# Binding a bacterial DUF2971 protein with a helical minibinder

An arginine on one helix of the target, a bacterial DUF2971 domain-containing protein, gives this site a mixed character, with a hydrocarbon stem that ends in a positive charge. Around it lie aliphatic residues, lysines, several acids and a loop.

Target sequence, possibly one domain of the protein: MNYDETEWKKRYAERSDIGTQIVHLTREREGLGDSIDVLLKILNEKKLEGSTTESGFIVGSRRAVCFQDTPIISLCQNVYYEQTLRKQNNKTKVRYLPIGIAFQKGYAFKKGARPVIYDKTEDAKRYLPEDQWWRIVNFDLENAHRIIDWTHEREWRAPDYFGFSLSETLVVLSNTSAYRAFLKRVKAVDNGLLEKLSGIVVLQGIFR

Starting minibinder, 80 residues: SISLAELYRRGRAFLRNLARDDPATRRRLMRVLEDFIRRGGSLEELKRRFLRAVGNKSSYRFMIRLFFFKLKEDEERRNQ

In silico complex, binder last:
């Protein structure tokens, strides 16, 4: 059973908890700079390099690029919620504000990105060839005192690296301050970059 | 202004990440940095020497410009 792209996108539009895009969020890196500097490096190189993520162990010998299947509206709500907590608590540490890039799932799929496979690692190894083990995320509910369940991350991965065209790239910025910093920096080093992007989304301005 | 010790630390980390898979370029840029630390000068001079050392490699030139833009921004904030 299958359906065309129009029907596929229509089914996604009927739900607020899924979307047609996957997102790669950046973090600061020693030597490179903050999340925006890392974002600019990625945009300049047009490539995400595979690495082990802090949120997951990559099974097998191949590195992987990690993405989240997170609708833009869900990212907006996280920004609002975290800002509200900071005002109330003043000591609540925001883990990180969402800054990164997003791609349409169809585009990412054609470039080799896939949803991960949630299963017991040893079971998945038995039915997957070794060069596909990068898709495995451990999932084990057998012991109620040691639950392993990462399905809420809704992860996608691409093996080795993920090369991309700027025209397919949506830049995601958390707030106006990040947006101003991004514009100021990109204009200082490559003024033509902005015109090549698919677009820019500032999450704080969407969620009110 | 940034101290020479801090400039060296930040510069080393930057060059390590910039030319991670290109040791010849990294060594060339490190020699430029180390010479600048010994002799002094302006950050604009150091930037020009880095850009000269990488030639027309647009990827490296982009990141070099960004690195020095941020150093200048940090200096301007300190002078406010």
């Amino acid at each position: 059973m299958n359906y065309d792209e129009t029907e596929w996108k229509k089914r996604y539009a009927e739900r607020s908890d899924i979307g047609t895009q996957i997102v790669h969020l950046t973090r600061e890196r020693e030597g490179l700079g903050d999340s925006i500097d890392v974002l600019l490096k990625i945009l300049n190189e047009k490539k995400l390099e595979g690495s082990t993520t802090e949120s997951g162990f990559i099974v097998g010998s191949r590195r992987a690029v990690c993405f989240q299947d997170t609708p833009i509206i869900s990212l907006c709500q996280n920004v609002y919620y975290e800002q509200t907590l900071r005002k109330q608590n003043n000591k609540t540490k925001v883990r990180y504000l969402p800054i990164g890039i997003a791609f349409q799932k169809g585009y990412a799929f054609k470039k080799g990105a896939r949803p991960v496979i949630y299963d017991k690692t040893e079971d998945a190894k038995r039915y997957l060839p070794e060069d596909q083990w990068w898709r495995i995320v451990n999932f084990d509910l057998e012991n109620a005192h040691r639950i392993i369940d990462w399905t809420h991350e809704r992860e996608w991965r691409a093996p080795d690296y993920f090369g991309f065209s700027l025209s397919e790239t949506l830049v995601v910025l958390s707030n106006t301050s990040a947006y101003r910093a991004f514009l100021k920096r990109v204009k200082a080093v490559d003024n033509g970059l902005l015109e090549k992007l698919s677009g820019i989304v500032v999450l704080q301005g969407i969620f009110r | 202004s940034i101290s020479l010790a801090e400039l060296y630390r930040r510069g080393r980390a930057f060059l390590r990440n910039l030319a991670r898979d290109d040791p010849a370029t990294r060594r060339r840029l490190m020699r430029v940095l180390e010479d600048f630390i010994r002799r002094g000068g302006s950050l604009e001079e150091l930037k020009r020497r880095f850009l000269r050392a990488v030639g027309n490699k647009s990827s490296y030139r982009f990141m070099i410009r960004l690195f020095f833009f941020k150093l200048k921004e940090d200096e301007e904030r300190r002078n406010q």

All structures and binding outcomes here are computed predictions, and none has been tested by experiment.

That arginine is the target's Arg185. In the starting design, binder helix 4 lies against it and against the target helix bearing Asp37, Leu40, Lys41 and Asn44, while binder helix 1 meets the target loop from Arg29 to Leu32. Each candidate is made from the current lead, the best design so far, and compared with it.

## The two contacting helices

What p.Phe14Ile + p.Leu66Val does to predicted binding, relative to the starting design, is reduce it sharply. Binder Leu66, on helix 4, rests against the target's Asp37, Leu40 and Arg185, whereas Phe14, on helix 1, only grazes target Gly31. The candidate cannot be placed reliably on the target. A shorter, beta-branched valine may fill the leucine's space poorly, but either mutation could be responsible.

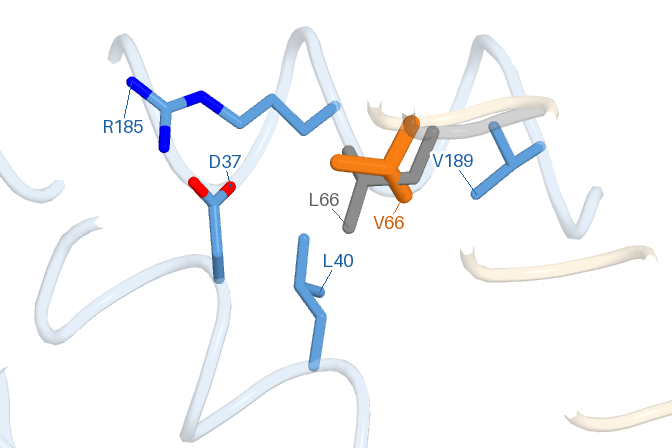
The binder mutation p.Leu66Val is shown with the old side chain gray, the new one orange, and target Asp37, Leu40, Arg185 and Val189 blue. Throughout, dashed lines are the polar contacts of just the one model drawn; only those that persist from model to model count as bonds in the text.

With p.Tyr8Asp + p.Ser58Asn in place, modelled binding is stronger than for the current lead. Position 8, on binder helix 1, has no stable target contact with either side chain. On helix 4, Asn58 just reaches target Asn44, while neighboring Ser59 loses its hydrogen bond to that residue. These small shifts do not clearly explain the gain. Both mutations are carried forward.

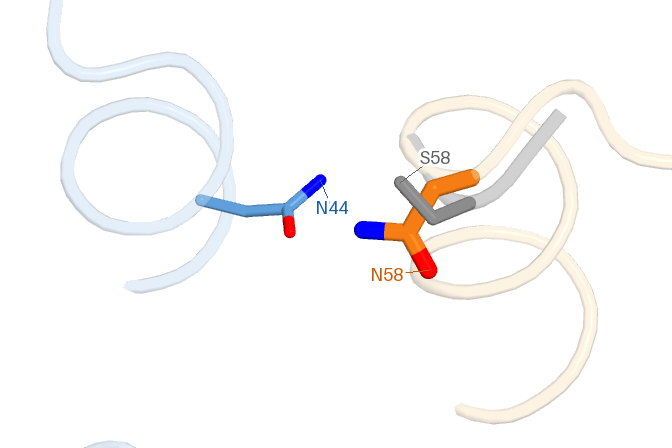
The binder's p.Ser58Asn is shown beside target Asn44.

If p.Phe69Met is made, the binder is expected to bind far worse. Phe69, on binder helix 4, covers the target's Lys184, Arg185 and Ala188. Methionine keeps the first two but loses Ala188, and binder Leu66 loses a contact with target Val189. A broad, rigid ring probably covers the alanine and the two long side-chain stems better than a flexible chain can.

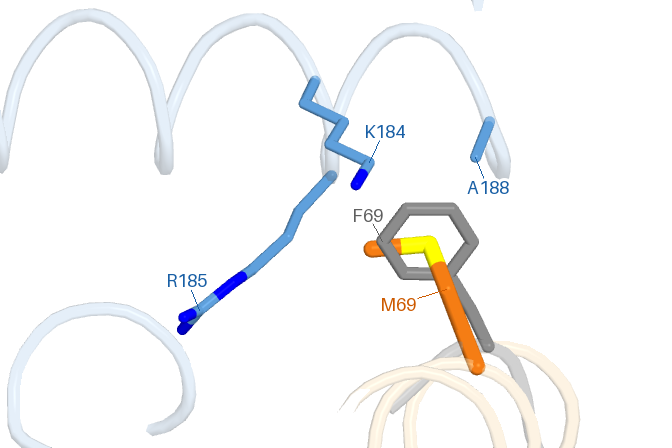
The binder's p.Phe69Met is shown against target Lys184, Arg185 and Ala188.

Under p.Met63Arg, predicted affinity falls steeply. Met63, on binder helix 4, lies against target Lys41. Arginine keeps that contact and also reaches target Leu32, while binder Asn17 shifts to Gly31, losing Leu32 and its hydrogen bond to the Glu30 backbone. The current lead's salt bridge from Glu73 to target Lys184 also goes, although binder Asn58 gains a hydrogen bond to Asn44. Positive charge beside a lysine and crowding at the loop are both plausible costs.

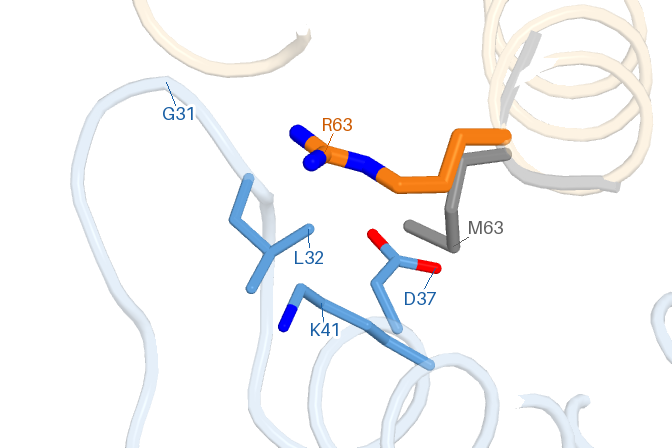
The binder's p.Met63Arg is shown among target Gly31, Leu32, Asp37 and Lys41.

## The margins of the site

What p.Phe14His does to computed binding is reduce it. Both rings at this helix 1 position merely brush target Gly31, so the contacts do not explain the loss. The more polar histidine might support the binder's own fold less well.

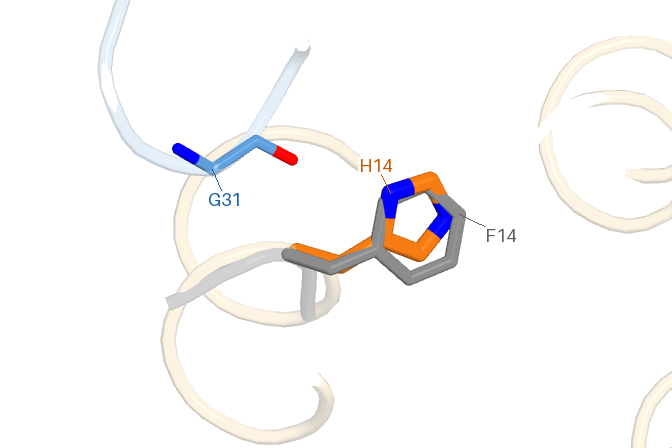
The binder's p.Phe14His is shown near target Gly31.

With p.Phe68Ile + p.Asp74Glu in place, binding is predicted to be stronger than for the current lead. Neither helix 4 position holds a lasting contact with the target, before or after, though binder Ser59 gains a hydrogen bond to target Glu45. The effect may be indirect: glutamate generally favors a helix more than aspartate does, but the two contributions cannot be separated. This candidate becomes the current lead.

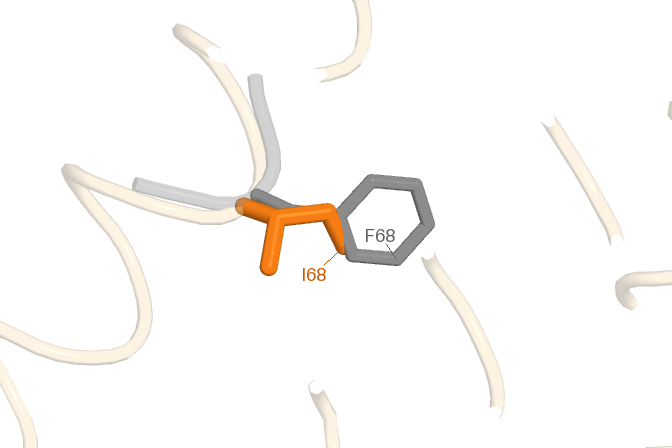
The binder's p.Phe68Ile is shown with no target residue near enough to draw.

## The target-facing side of helix 4

If p.Leu66Ile + p.Phe69Ser is made, the binder is predicted to bind much more weakly. Binder Ile66 retains target Leu40 and Val189 but gives up Asp37 and Arg185. Ser69 only skims target Ala188, leaving Lys184 and Arg185, and binder Phe62 loses target Asp190. Both mutations thus withdraw packing from Arg185, a likely cost, though their shares are unknown.

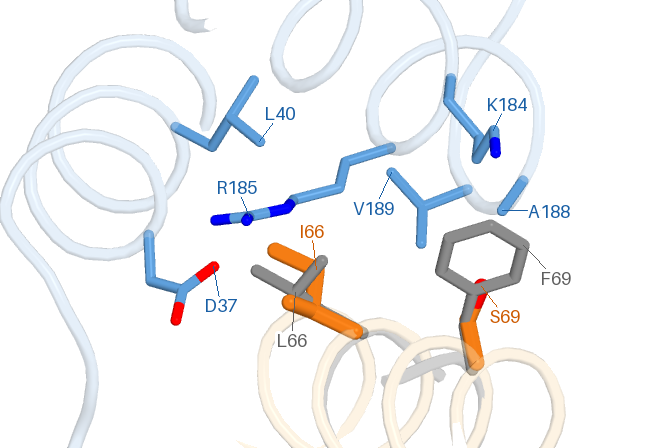
The binder's p.Leu66Ile + p.Phe69Ser is shown with target Asp37, Leu40, Lys184, Arg185, Ala188 and Val189.

Under p.Ser59Tyr + p.Phe69Asp, modelled affinity drops a long way. In the current lead, Ser59 hydrogen-bonds to target Glu45 and Phe69 covers the patch around Ala188. The candidate yields no dependable bound structure, so its contacts are unknown. Aspartate might seem suited to the target's Lys184 and Arg185, but it offers their stems little nonpolar surface. The bulk of tyrosine could also contribute.

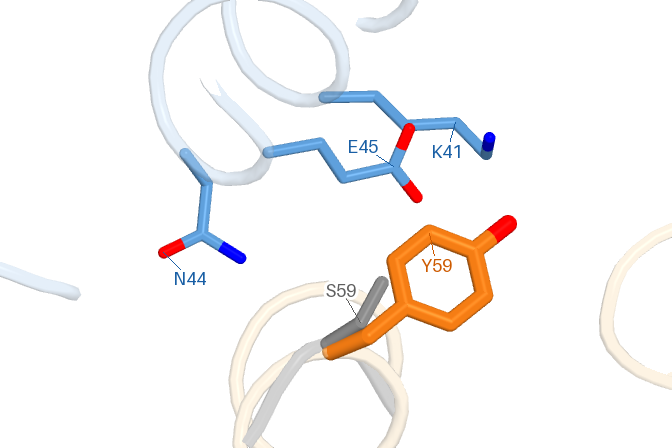
The binder's p.Ser59Tyr is laid onto the earlier design's pose, beside target Lys41, Asn44 and Glu45.

What p.Ala13Ser + p.Arg65Leu does to predicted binding is essentially nothing. On binder helix 1, Ser13 adds a faint touch of target Glu30 to the one alanine makes with Gly31. On helix 4, Leu65 leans on target Val189 as arginine does, which suggests that this contact needs no charge. Neither mutation is kept.

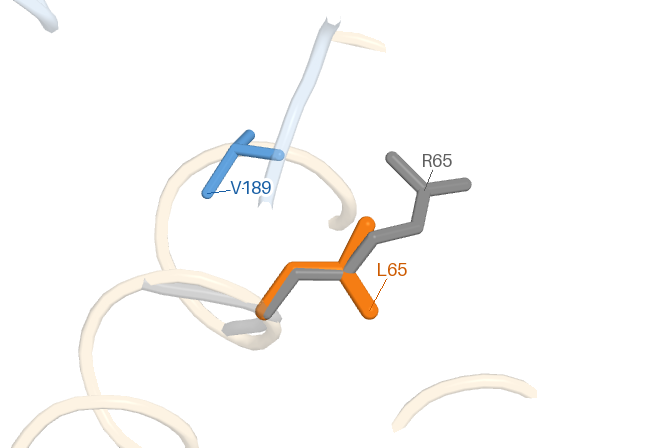
The binder's p.Arg65Leu is shown against target Val189.

## The target loop

With p.Asn17Ala in place, computed binding is stronger than for the current lead. Asn17, on binder helix 1, hydrogen-bonds to the backbone of target Glu30 and touches Leu32. Alanine forfeits the bond and settles against Gly31 and Leu32. An exposed hydrogen bond competes with water and can be worth little, so a small, helix-favoring residue may simply fit the loop better. The mutation joins the current lead.

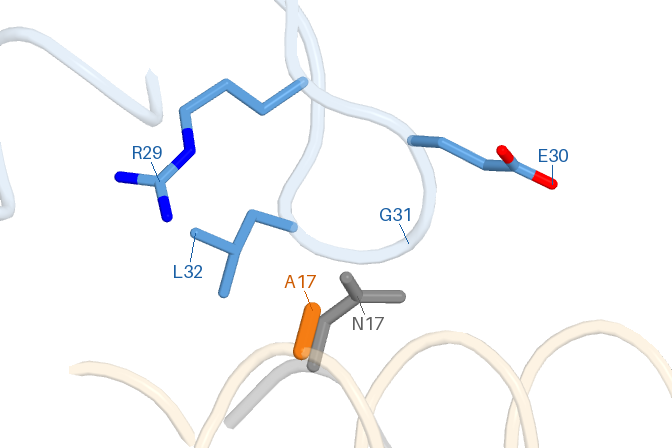
The binder's p.Asn17Ala is shown with target Arg29, Glu30, Gly31 and Leu32.

If p.Arg20Gln is made, the binder is expected to bind about equally well. Arg20, in a binder loop, sits near the like-charged target Arg29, and glutamine leaves only a glancing contact there. Removing the apparent repulsion brings no clear benefit, perhaps because water already screens it. The current lead keeps its arginine.

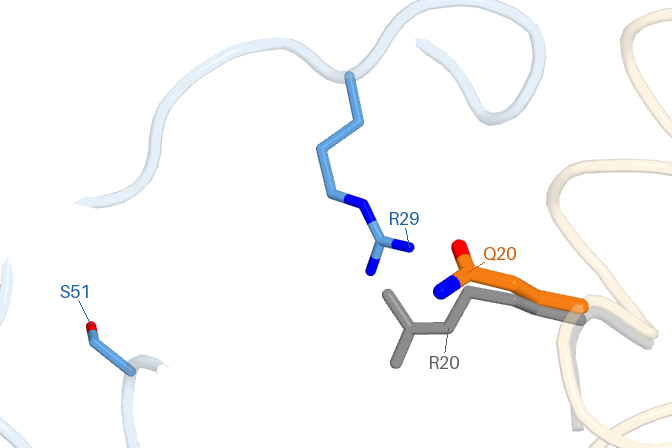
The binder's p.Arg20Gln is shown with target Arg29 and Ser51.

## The surface across the target helices

Under p.Phe62Val + p.Leu71Ile, predicted affinity goes down. Phe62, on binder helix 4, spans the target's Leu40, Asn44, Val189 and Asp190, whereas valine reaches only Asn44 and Val189. Binder Asn58 loses its hydrogen bond to Asn44 and Lys70 its packing against Arg185, although Phe14 picks up target Leu32. Position 71 stays off the interface, making valine the likelier cause, but the pair does not isolate it.

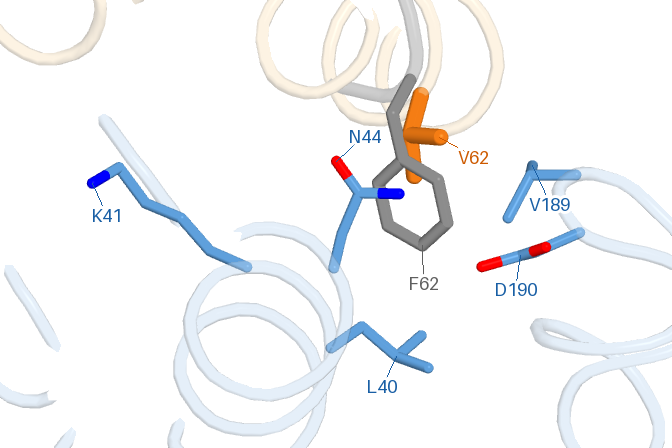
The binder's p.Phe62Val is shown among target Leu40, Lys41, Asn44, Val189 and Asp190.

What p.Phe62Ile does to modelled binding is reduce it. Isoleucine holds target Asn44, Val189 and Asp190 but misses Leu40, and new contacts from binder Phe14 and Leu18 to target Leu32 do not compensate. Both beta-branched replacements lose Leu40, suggesting that the ring's reach is what bridges the two sides of the site.

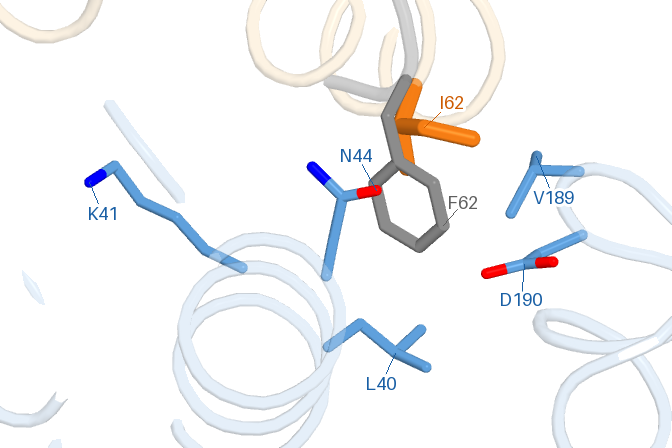
The binder's p.Phe62Ile is shown among target Leu40, Lys41, Asn44, Val189 and Asp190.

With p.Phe69Arg + p.Glu73Arg in place, predicted binding is far weaker than for the current lead. On binder helix 4, Arg69 keeps only target Ala188, and Arg73 abandons the salt bridge to Lys184. Binder Leu66 also loses target Leu40, while Lys70 loses its salt bridge to Asp34 and its packing against Asp37. The new positive charges are probably repelled by the target's Lys184 and Arg185, on top of the loss of the ring.

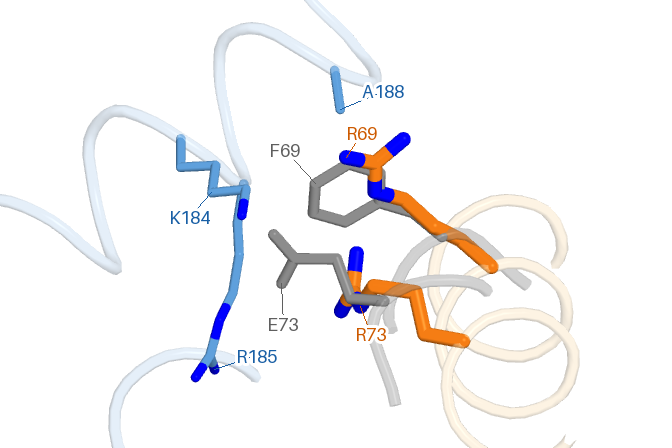
The binder's p.Phe69Arg + p.Glu73Arg is shown with target Lys184, Arg185 and Ala188.

If p.Leu66Phe + p.Glu73Asp is made, the binder is expected to bind far worse. Binder Phe66 keeps the leucine's partners and adds target Val189, and Asp73 still pairs with Lys184. Elsewhere on the binder, however, Phe69 loses target Arg185, Asn58 its hydrogen bond to Asn44, and Lys70 trades its Asp34 salt bridge for a hydrogen bond to the Leu32 backbone. Binder Arg77 also approaches the like-charged Lys184. The larger ring or the shorter acid may shift helix 4, so a local gain in contact can mislead.

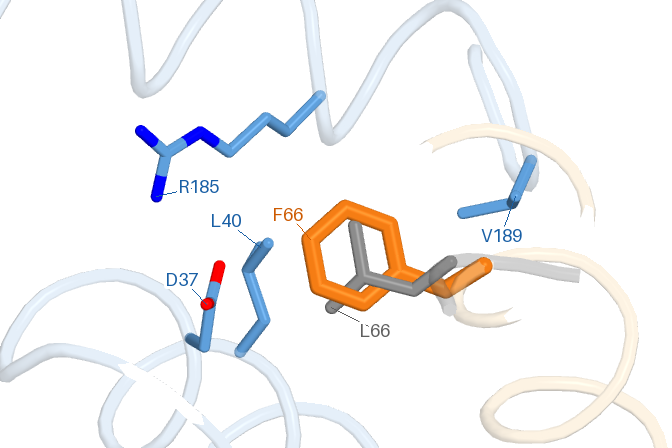
The binder's p.Leu66Phe is shown against target Asp37, Leu40, Arg185 and Val189.

## The whole interface

The best design of the series carries p.Tyr8Asp + p.Asn17Ala + p.Ser58Asn + p.Phe68Ile + p.Asp74Glu. It is predicted to bind far better than the starting design, with a confidently modelled interface.

Final sequence: SISLAELDRRGRAFLRALARDDPATRRRLMRVLEDFIRRGGSLEELKRRFLRAVGNKNSYRFMIRLFIFKLKEEEERRNQ

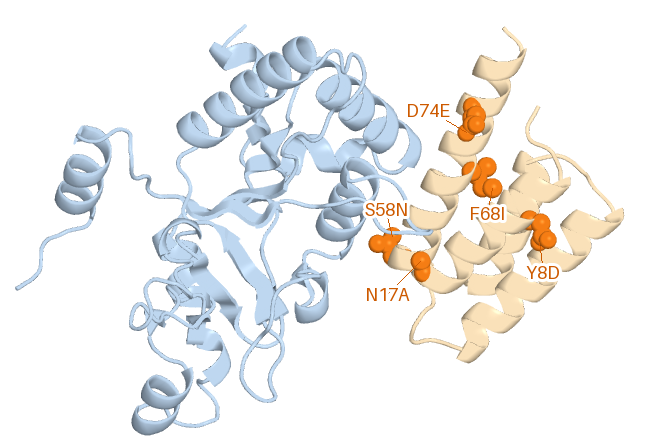
The final complex is shown with the target pale blue, the binder pale orange, and side chains that differ from the start as orange spheres.

The predictions favor a nonpolar stripe along binder helix 4: phenylalanine at 62 to span target Leu40 and Val189, leucine at 66 against Asp37, Leu40 and Arg185, and phenylalanine at 69 over Lys184, Arg185 and Ala188. The case for leucine is less direct, since it is only ever changed alongside another residue. Beside target Lys41, methionine at 63 is strongly preferred to arginine.

Polar contacts border this stripe in the favored design. Binder Lys70 pairs with target Asp34 and Asp37, and Glu73 with Lys184, while binder Asn58 and Ser59 hydrogen-bond to Asn44 and Glu45, respectively. Facing the target loop, the predictions favor a small alanine at 17 and keeping phenylalanine at 14, whereas positions 13, 20 and 65 tolerate the substitutions tried. They disfavor giving up the rings at 62 and 69, and adding positive charge beside the target's Lys41, Lys184 and Arg185.